Mutating a minibinder against internal virion protein A

The surface covered on internal virion protein A was a patch of β-strands bearing aliphatic and aromatic side chains, bordered by loops and helices with polar and charged groups. An 84-residue helical minibinder lay across it, mainly through its second and third helices. Every structure, and every gain or loss in binding, came from computation and was not checked by experiment.

Target sequence: MSNAVKQSKPFVRDTTIKDCAELAVTMREEDKQEVWHASRSSPKDVLLKSVSSSRLCWTVMWQGRVVAIFGVCGTKNDTGIPWMLASDDLVKIRKSFLRECKDYVNKMQEHHPLLANIAWTKNTAHIQWLKWLGFEFQEPFPFGEDKELFTYFYRKTQHV

Starting binder sequence: MTRETLERFRKFIESDNPDHQEFMNIFMDEKNEKVLEGEKVTAGDFEPFQDLYDLFFFFGNSGLALEAVEELLEELEEEKEEEE

This is the structural model for those sequences.
Amino acid sequence: MSNAVKQSKPFVRDTTIKDCAELAVTMREEDKQEVWHASRSSPKDVLLKSVSSSRLCWTVMWQGRVVAIFGVCGTKNDTGIPWMLASDDLVKIRKSFLRECKDYVNKMQEHHPLLANIAWTKNTAHIQWLKWLGFEFQEPFPFGEDKELFTYFYRKTQHV
Amino acid sequence: MTRETLERFRKFIESDNPDHQEFMNIFMDEKNEKVLEGEKVTAGDFEPFQDLYDLFFFFGNSGLALEAVEELLEELEEEKEEEE
Repeated sequence: MSNAVKQSKPFVRDTTIKDCAELAVTMREEDKQEVWHASRSSPKDVLLKSVSSSRLCWTVMWQGRVVAIFGVCGTKNDTGIPWMLASDDLVKIRKSFLRECKDYVNKMQEHHPLLANIAWTKNTAHIQWLKWLGFEFQEPFPFGEDKELFTYFYRKTQHV
Repeated sequence: MTRETLERFRKFIESDNPDHQEFMNIFMDEKNEKVLEGEKVTAGDFEPFQDLYDLFFFFGNSGLALEAVEELLEELEEEKEEEE
């Protein structure tokens, strides 16, 4: 394509370290609060740690901006720890991103028979995306210094 | 909690490791294994983990956190004797 369309579709690429600095400035409030309640981490610190720990890591681009970074960290038992942090622009590309996310979740599961993590129950949009992607949830529990409610979510590899 | 998980917590606390995520991952490794085996995990399974977290990170008292781990290990040994 000789010229980018002004309303061009989002696209996904491999993450670079520079992406962390950009998203740290624009991270949506719900993600910043979740990170703070879970680990007392700043947006910059959590992004750098998450990217550096990831087995697979991707950046969502839209209109020349970083909109989201997501990936999976490995564990010793082959369980994958999926994560995603985003800006407010994610809502504007929600349908496109969600459809592509199914493919990326399947790619994560080629390496990890179980994907599991915790999510802040007040990050309701994030919870609904996880449910749509086929993650299952357990009863919420208080966690961290603030005792905010988090829920364990997981997705097992599907067998037919 | 299993003995392996408690031993990992002991080593973590002894090293004075400040990493909240690594601390939680020690517990999550055991929970994930239970889920893979088809077991259900309840909210009560988190209570001892929350106690250790509070002692080590919130109160910043590694000595009390180590004592709590030792107590849990002793309770685990008592449960094994009762099953025999």

At the start, binder M24 and M28 in helix 2 rested on target I118, while helix 3 ran along the target from F141 to K147. Each design below was made by mutating the best binder so far, called the working design, and was compared with it.

Design 1 combined N25F and Y53H. Binder N25, in helix 2, had grazed target I81, and Y53, in helix 3, had lain against target F143 and G144. The design scored below the starting sequence and was set aside. It could not be placed reliably on the target, so the contacts offered no explanation.

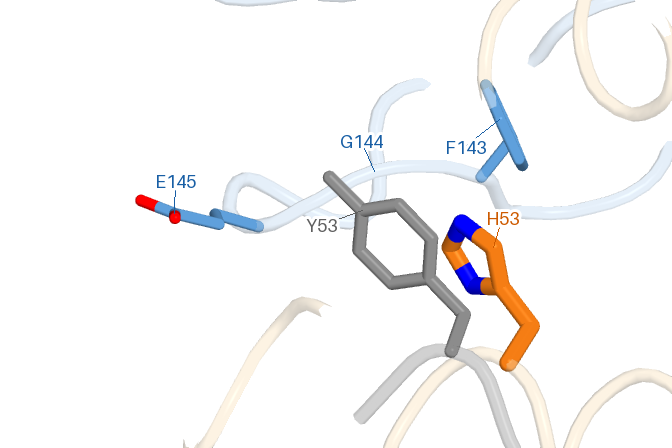
Y53H overlaid on the earlier pose, with the old side chain in gray, the new one in orange and target F143, G144 and E145 in blue. Throughout, dashed lines are the polar contacts of just the one model drawn; the description keeps to bonds found in a majority of the models.

Design 2 carried H20F alone, at a helix 2 position that had touched target S39. Predicted affinity stayed about level, and the mutation was not kept. The pose was uncertain, leaving open what the more hydrophobic ring touched.

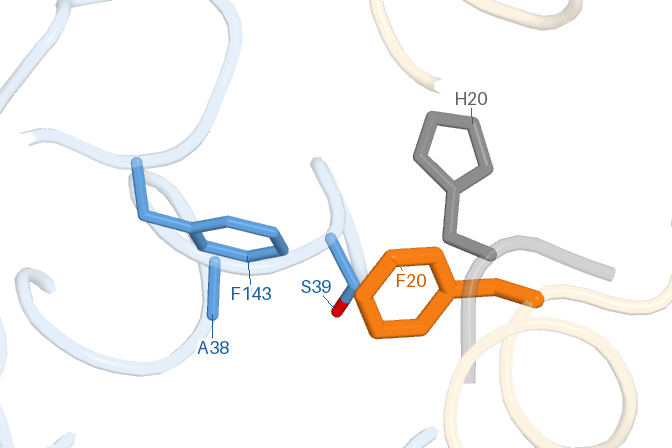
H20F beside target A38, S39 and F143.

Design 3 changed two aromatics in helix 3 with F46W and Y53K. F46 had rested on target F141, and Y53 on target F143 and G144. It scored about the same as the working design, which was retained. No dependable pose emerged, and the mutations could have been individually harmless or have offset each other.

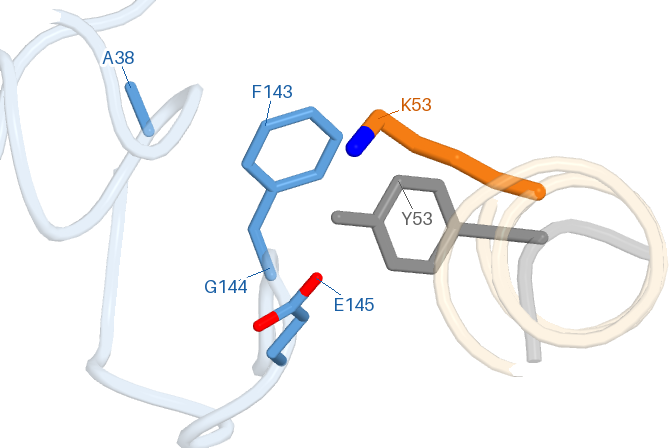
Y53K with target A38, F143, G144 and E145.

Design 4 replaced the same rings, the partners of target F141, F143 and G144, through F46M and Y53R. Predicted affinity fell. Trading both rings for flexible chains may have weakened packing on the target's phenylalanines, though there was no trustworthy pose to support this.

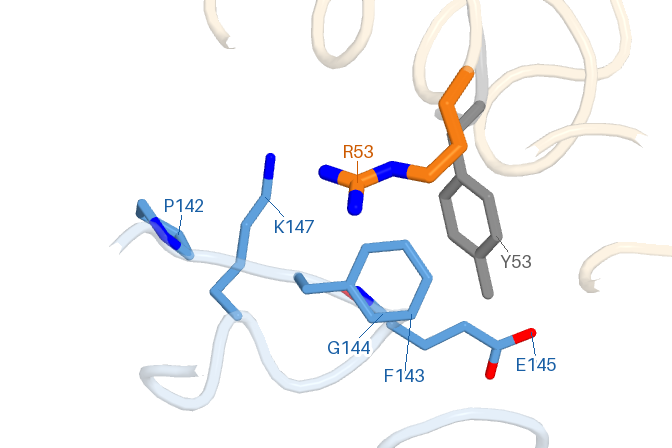
Y53R near target P142 to E145 and K147.

Design 5 introduced F27L and V41L. F27, in helix 2, had made no lasting contact with the target, and V41, in the following loop, had only brushed target Q138. The pair scored above the starting sequence and became the working design. L41 settled against target Q138 and Y152 and formed a backbone hydrogen bond to Q138, while L27 lightly touched target F143. Elsewhere, binder F23 took the place of binder F49 on F143, and binder M28 moved from target I118 to A116. Leucine's extra reach plausibly anchored the binder loop to the target's strands, but neither mutation was tested alone.

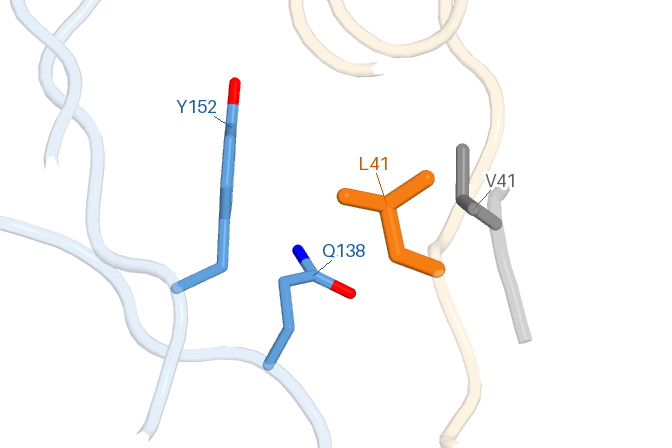
V41L beside target Q138 and Y152.

Design 6 paired E4W with the reversion L41V. E4, in helix 1, had formed a salt bridge with target K76, and L41 had held target Q138 and Y152. Predicted affinity fell, so E4 and L41 stayed. The new arrangement was unclear; losing the charge pair, shortening the loop side chain or both could have been responsible.

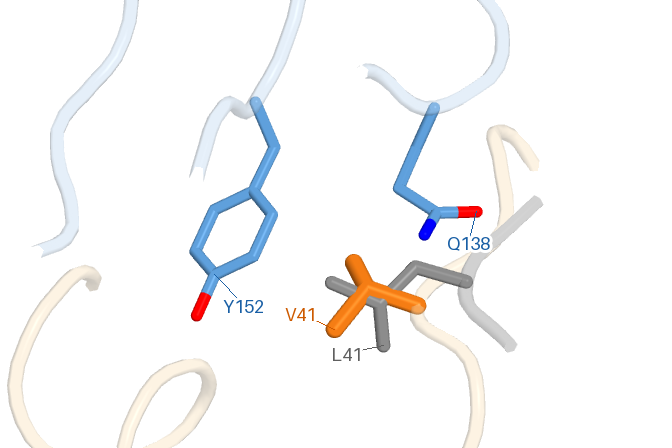
L41V with target Q138 and Y152.

Design 7 made E33K in helix 2 and F57E in helix 3, where the old residues had only skimmed target N77 and E145, respectively. It scored far below the working design. No reliable pose was found, and such faint earlier contacts did not explain so large a drop. Repulsion between the new glutamate and target E145 was one possibility.

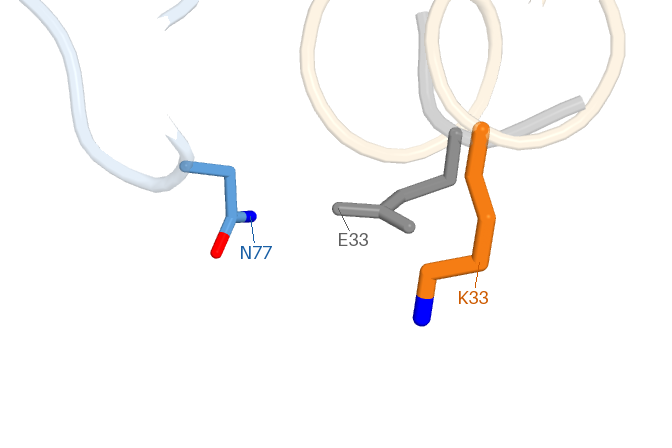
E33K near target N77.

Design 8 tested N25W alone, replacing the asparagine that had grazed target I81. Predicted affinity rose sharply, and the mutation was carried forward. W25 lay against target S53, C73 and T75, and binder Q21 gained a hydrogen bond to S53. The broad indole probably filled space between a target helix and strand that asparagine had left open. Phenylalanine had been tried here only alongside Y53H, so its own effect remained unknown.

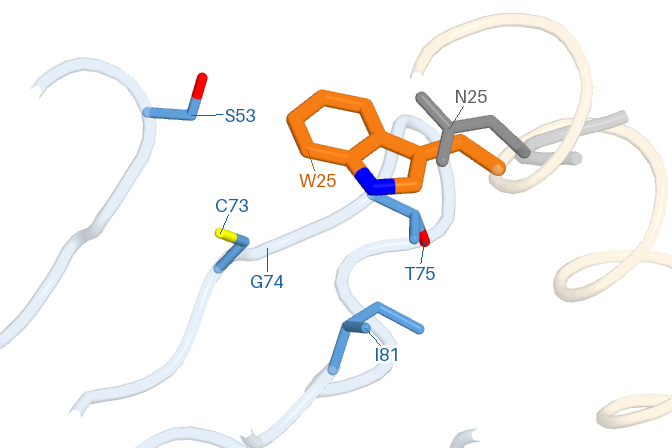
N25W among target S53, C73, G74, T75 and I81.

Design 9 combined H20F with W25S. H20 had touched target S39, and W25 had covered target S53, C73 and T75. This design scored above the working design and replaced it. F20 reached target A38, S39 and F143, whereas S25 made only glancing contact with target T75, K76 and I81. Binder D29 gained hydrogen bonds to the backbone of target K76 and N77, and binder Y53 to that of target A38. Since H20F had made little difference in design 2, any benefit from it apparently depended on the surrounding sequence. The small serine may have let helix 2 settle closer to the target loop.

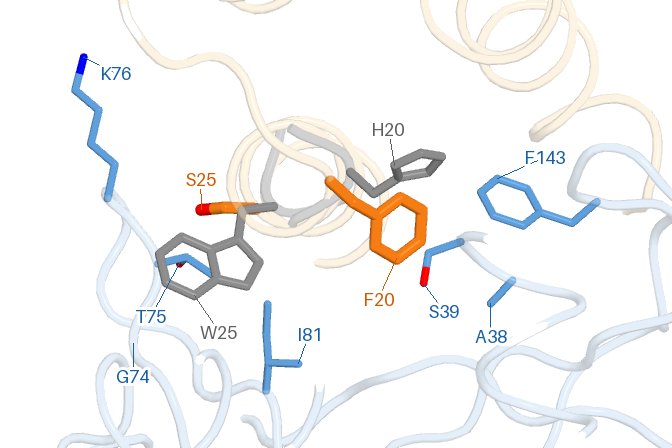
W25S and H20F with target A38, S39, T75, K76, I81 and F143.

Design 10 carried F9L and K31G. F9, in helix 1, had no persistent target contact, and K31, in helix 2, had just reached target Y152. Predicted affinity fell steeply. Contacts at the mutated positions were unchanged, but binder N32 lost its packing on target T79 and its hydrogen bond to Y152, and binder F20 left target A38. Glycine may have loosened the main binding helix, and the smaller residue at position 9 may have weakened the binder's own fold.

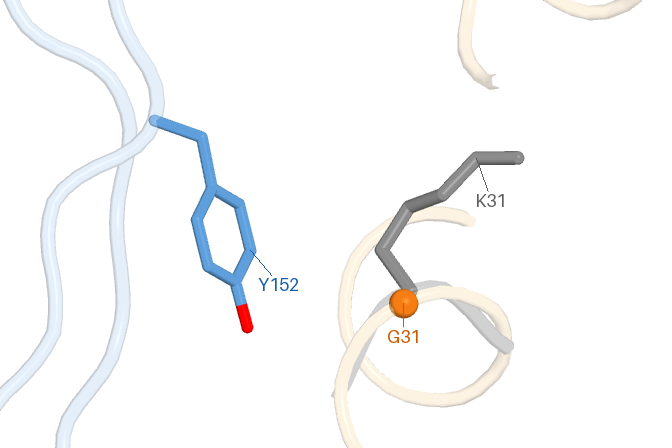
K31G next to target Y152.

Design 11 made F20S and F46Y. F20 had sat on target A38, S39 and F143, and F46 on target F141 and Y152. The result scored far below the working design. S20 scarcely reached A38 and S39, Y46 kept only F141, and binder F23 came away from F143. Loss of hydrophobic cover around F143 was a likely cause, although the added hydroxyl at position 46 could also have contributed.

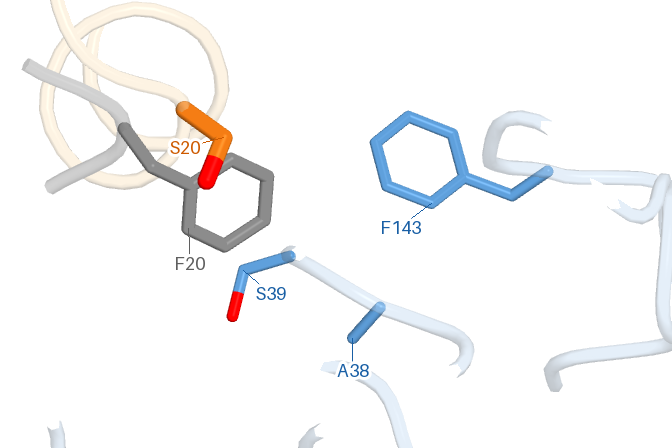
F20S with target A38, S39 and F143.

Design 12 altered helix 2 with S25A and D29E. S25 had lightly touched target T75, K76 and I81, while D29 had hydrogen-bonded to T75 and to the backbone of target K76 and N77. Predicted affinity fell. A25 merely brushed I81, and E29 still engaged K76 and N77 but lost T75. The hydrogen bond from binder Q21 to target S53 also disappeared. Glutamate was perhaps too long for a polar site that fitted aspartate, though the alanine's share could not be separated.

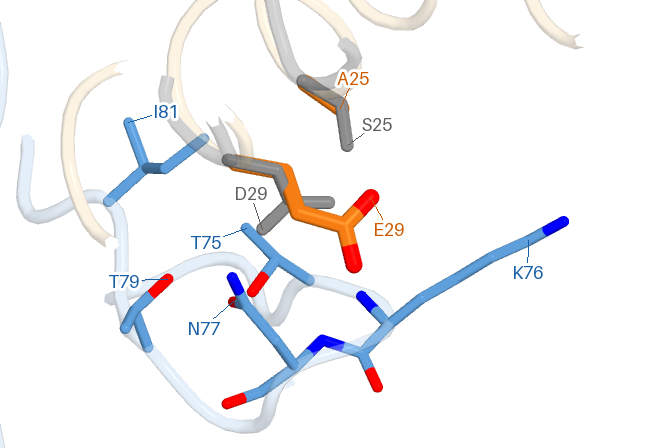
D29E and S25A beside target T75, K76, N77, T79 and I81.

Design 13 combined F20L and Y53G. F20 had contacted target A38, S39 and F143; Y53 had lain along target F143 to E145 and hydrogen-bonded to the A38 backbone. There was a large fall in predicted affinity. L20 retained only S39, and G53 had no stable contact. Both rings had thus been removed from F143, which probably left it poorly covered, and glycine may also have destabilized helix 3.

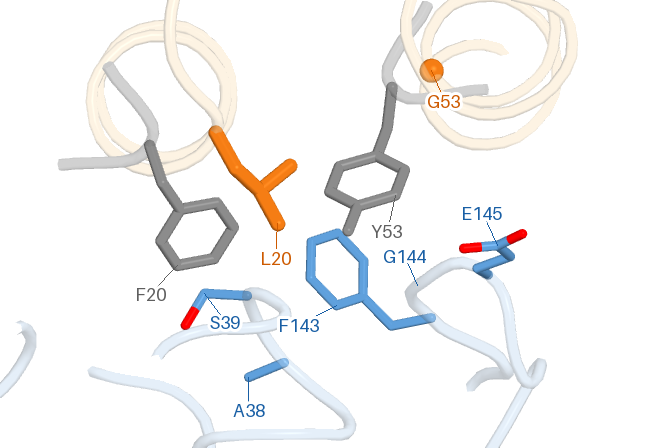
F20L and Y53G with target A38, S39 and F143 to E145.

Design 14 introduced N32A and F58V. N32, in helix 2, had hydrogen-bonded to target T79 and Y152 and leaned on T79 and target L114. F58, in helix 3, had touched target E145. The design scored above the working design, and both mutations were kept. A32 only grazed the asparagine's former partners, V58 still met E145, and binder S25 now rested on target T75. The contacts did not readily explain the gain. Alanine favors helices, and that may have outweighed the lost hydrogen bonds.

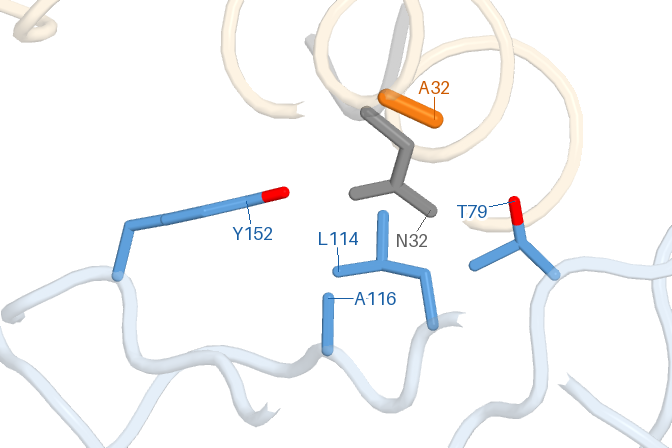
N32A near target T79, L114, A116 and Y152.

Design 15 made V35L and D54M. V35, in helix 2, had fitted against target Y152 and Y154 with a backbone hydrogen bond to target K156. D54, in helix 3, had formed a salt bridge with target K147. It scored far below the working design. The binder shifted, leaving L35 on target L114 and Y154 and M54 on target E145. The K147 salt bridge was gone, as was the one between binder D19 and target K49. A larger side chain in a snug site, a missing charge or both may have displaced the interface.

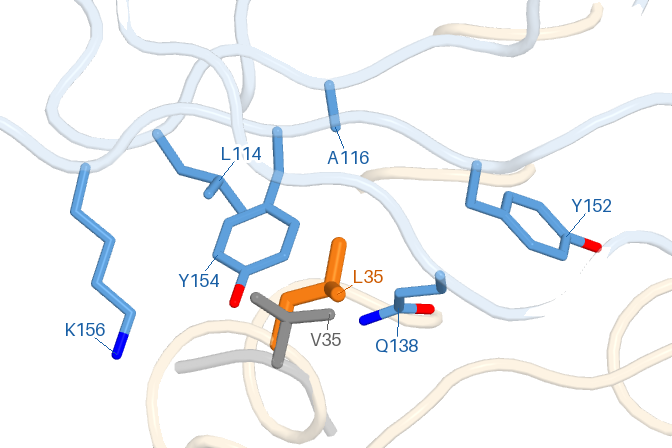
V35L among target L114, A116, Q138, Y152, Y154 and K156.

Design 16 tested M28I in helix 2, where methionine had lain on target I81, A116, N117 and Y152. Predicted affinity was essentially unchanged, and M28 stayed. I28 kept those partners, added target T75 and T79, and made a backbone hydrogen bond to Y152. The site seemed to accept either hydrophobic side chain, and the added contacts brought no evident advantage.

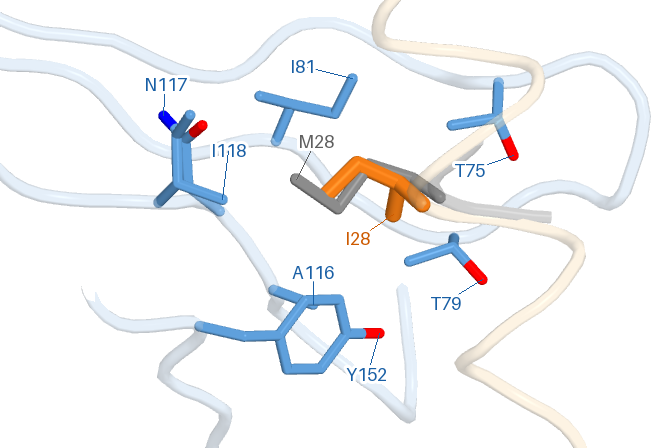
M28I with target T75, T79, I81, A116, N117, I118 and Y152.

The best binder overall was design 14, which differed from the start by H20F, N25S, F27L, N32A, V41L and F58V. It scored far above the starting sequence, and its interface was modelled with confidence.

Final binder sequence: MTRETLERFRKFIESDNPDFQEFMSILMDEKAEKVLEGEKLTAGDFEPFQDLYDLFFVFGNSGLALEAVEELLEELEEEKEEEE

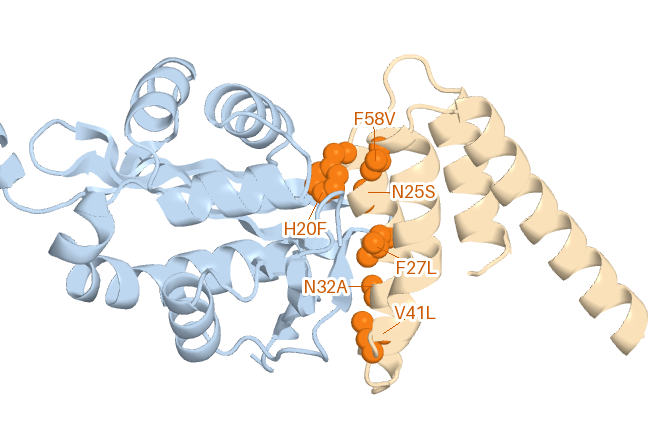
The final complex, with the target in pale blue, the binder in pale orange and the side chains that differ from the start as orange spheres.

The predictions favored a binder that laid hydrophobic side chains along the target's strands: methionine or isoleucine at 28 over target I81 and A116, valine at 35 against target Y152 and Y154, leucine at 41 by target Q138, and phenylalanine at 46 on target F141. They also favored enclosing target F143 with binder F20, F23, M24 and Y53, although the value of the rings at 20 and 53 appeared to depend on the rest of the sequence. Around these patches, the preferred design had aspartate at 29 for hydrogen bonds to target T75 and N77, and aspartates at 19 and 54 opposite target K49 and K147. Binder position 25 did well with tryptophan, the only gain traced to a single mutation, or with serine when paired with F20. Leucine at 27, alanine at 32 and valine at 58 showed that smaller side chains could also be part of an improvement.

The changes to avoid were all inferred from paired mutations. The predictions disfavored glycine in the binding helices, a smaller residue in place of F20 or L41, a longer one in place of D29 or V35, removal of the charge facing target K147, and a new acidic side chain beside target E145.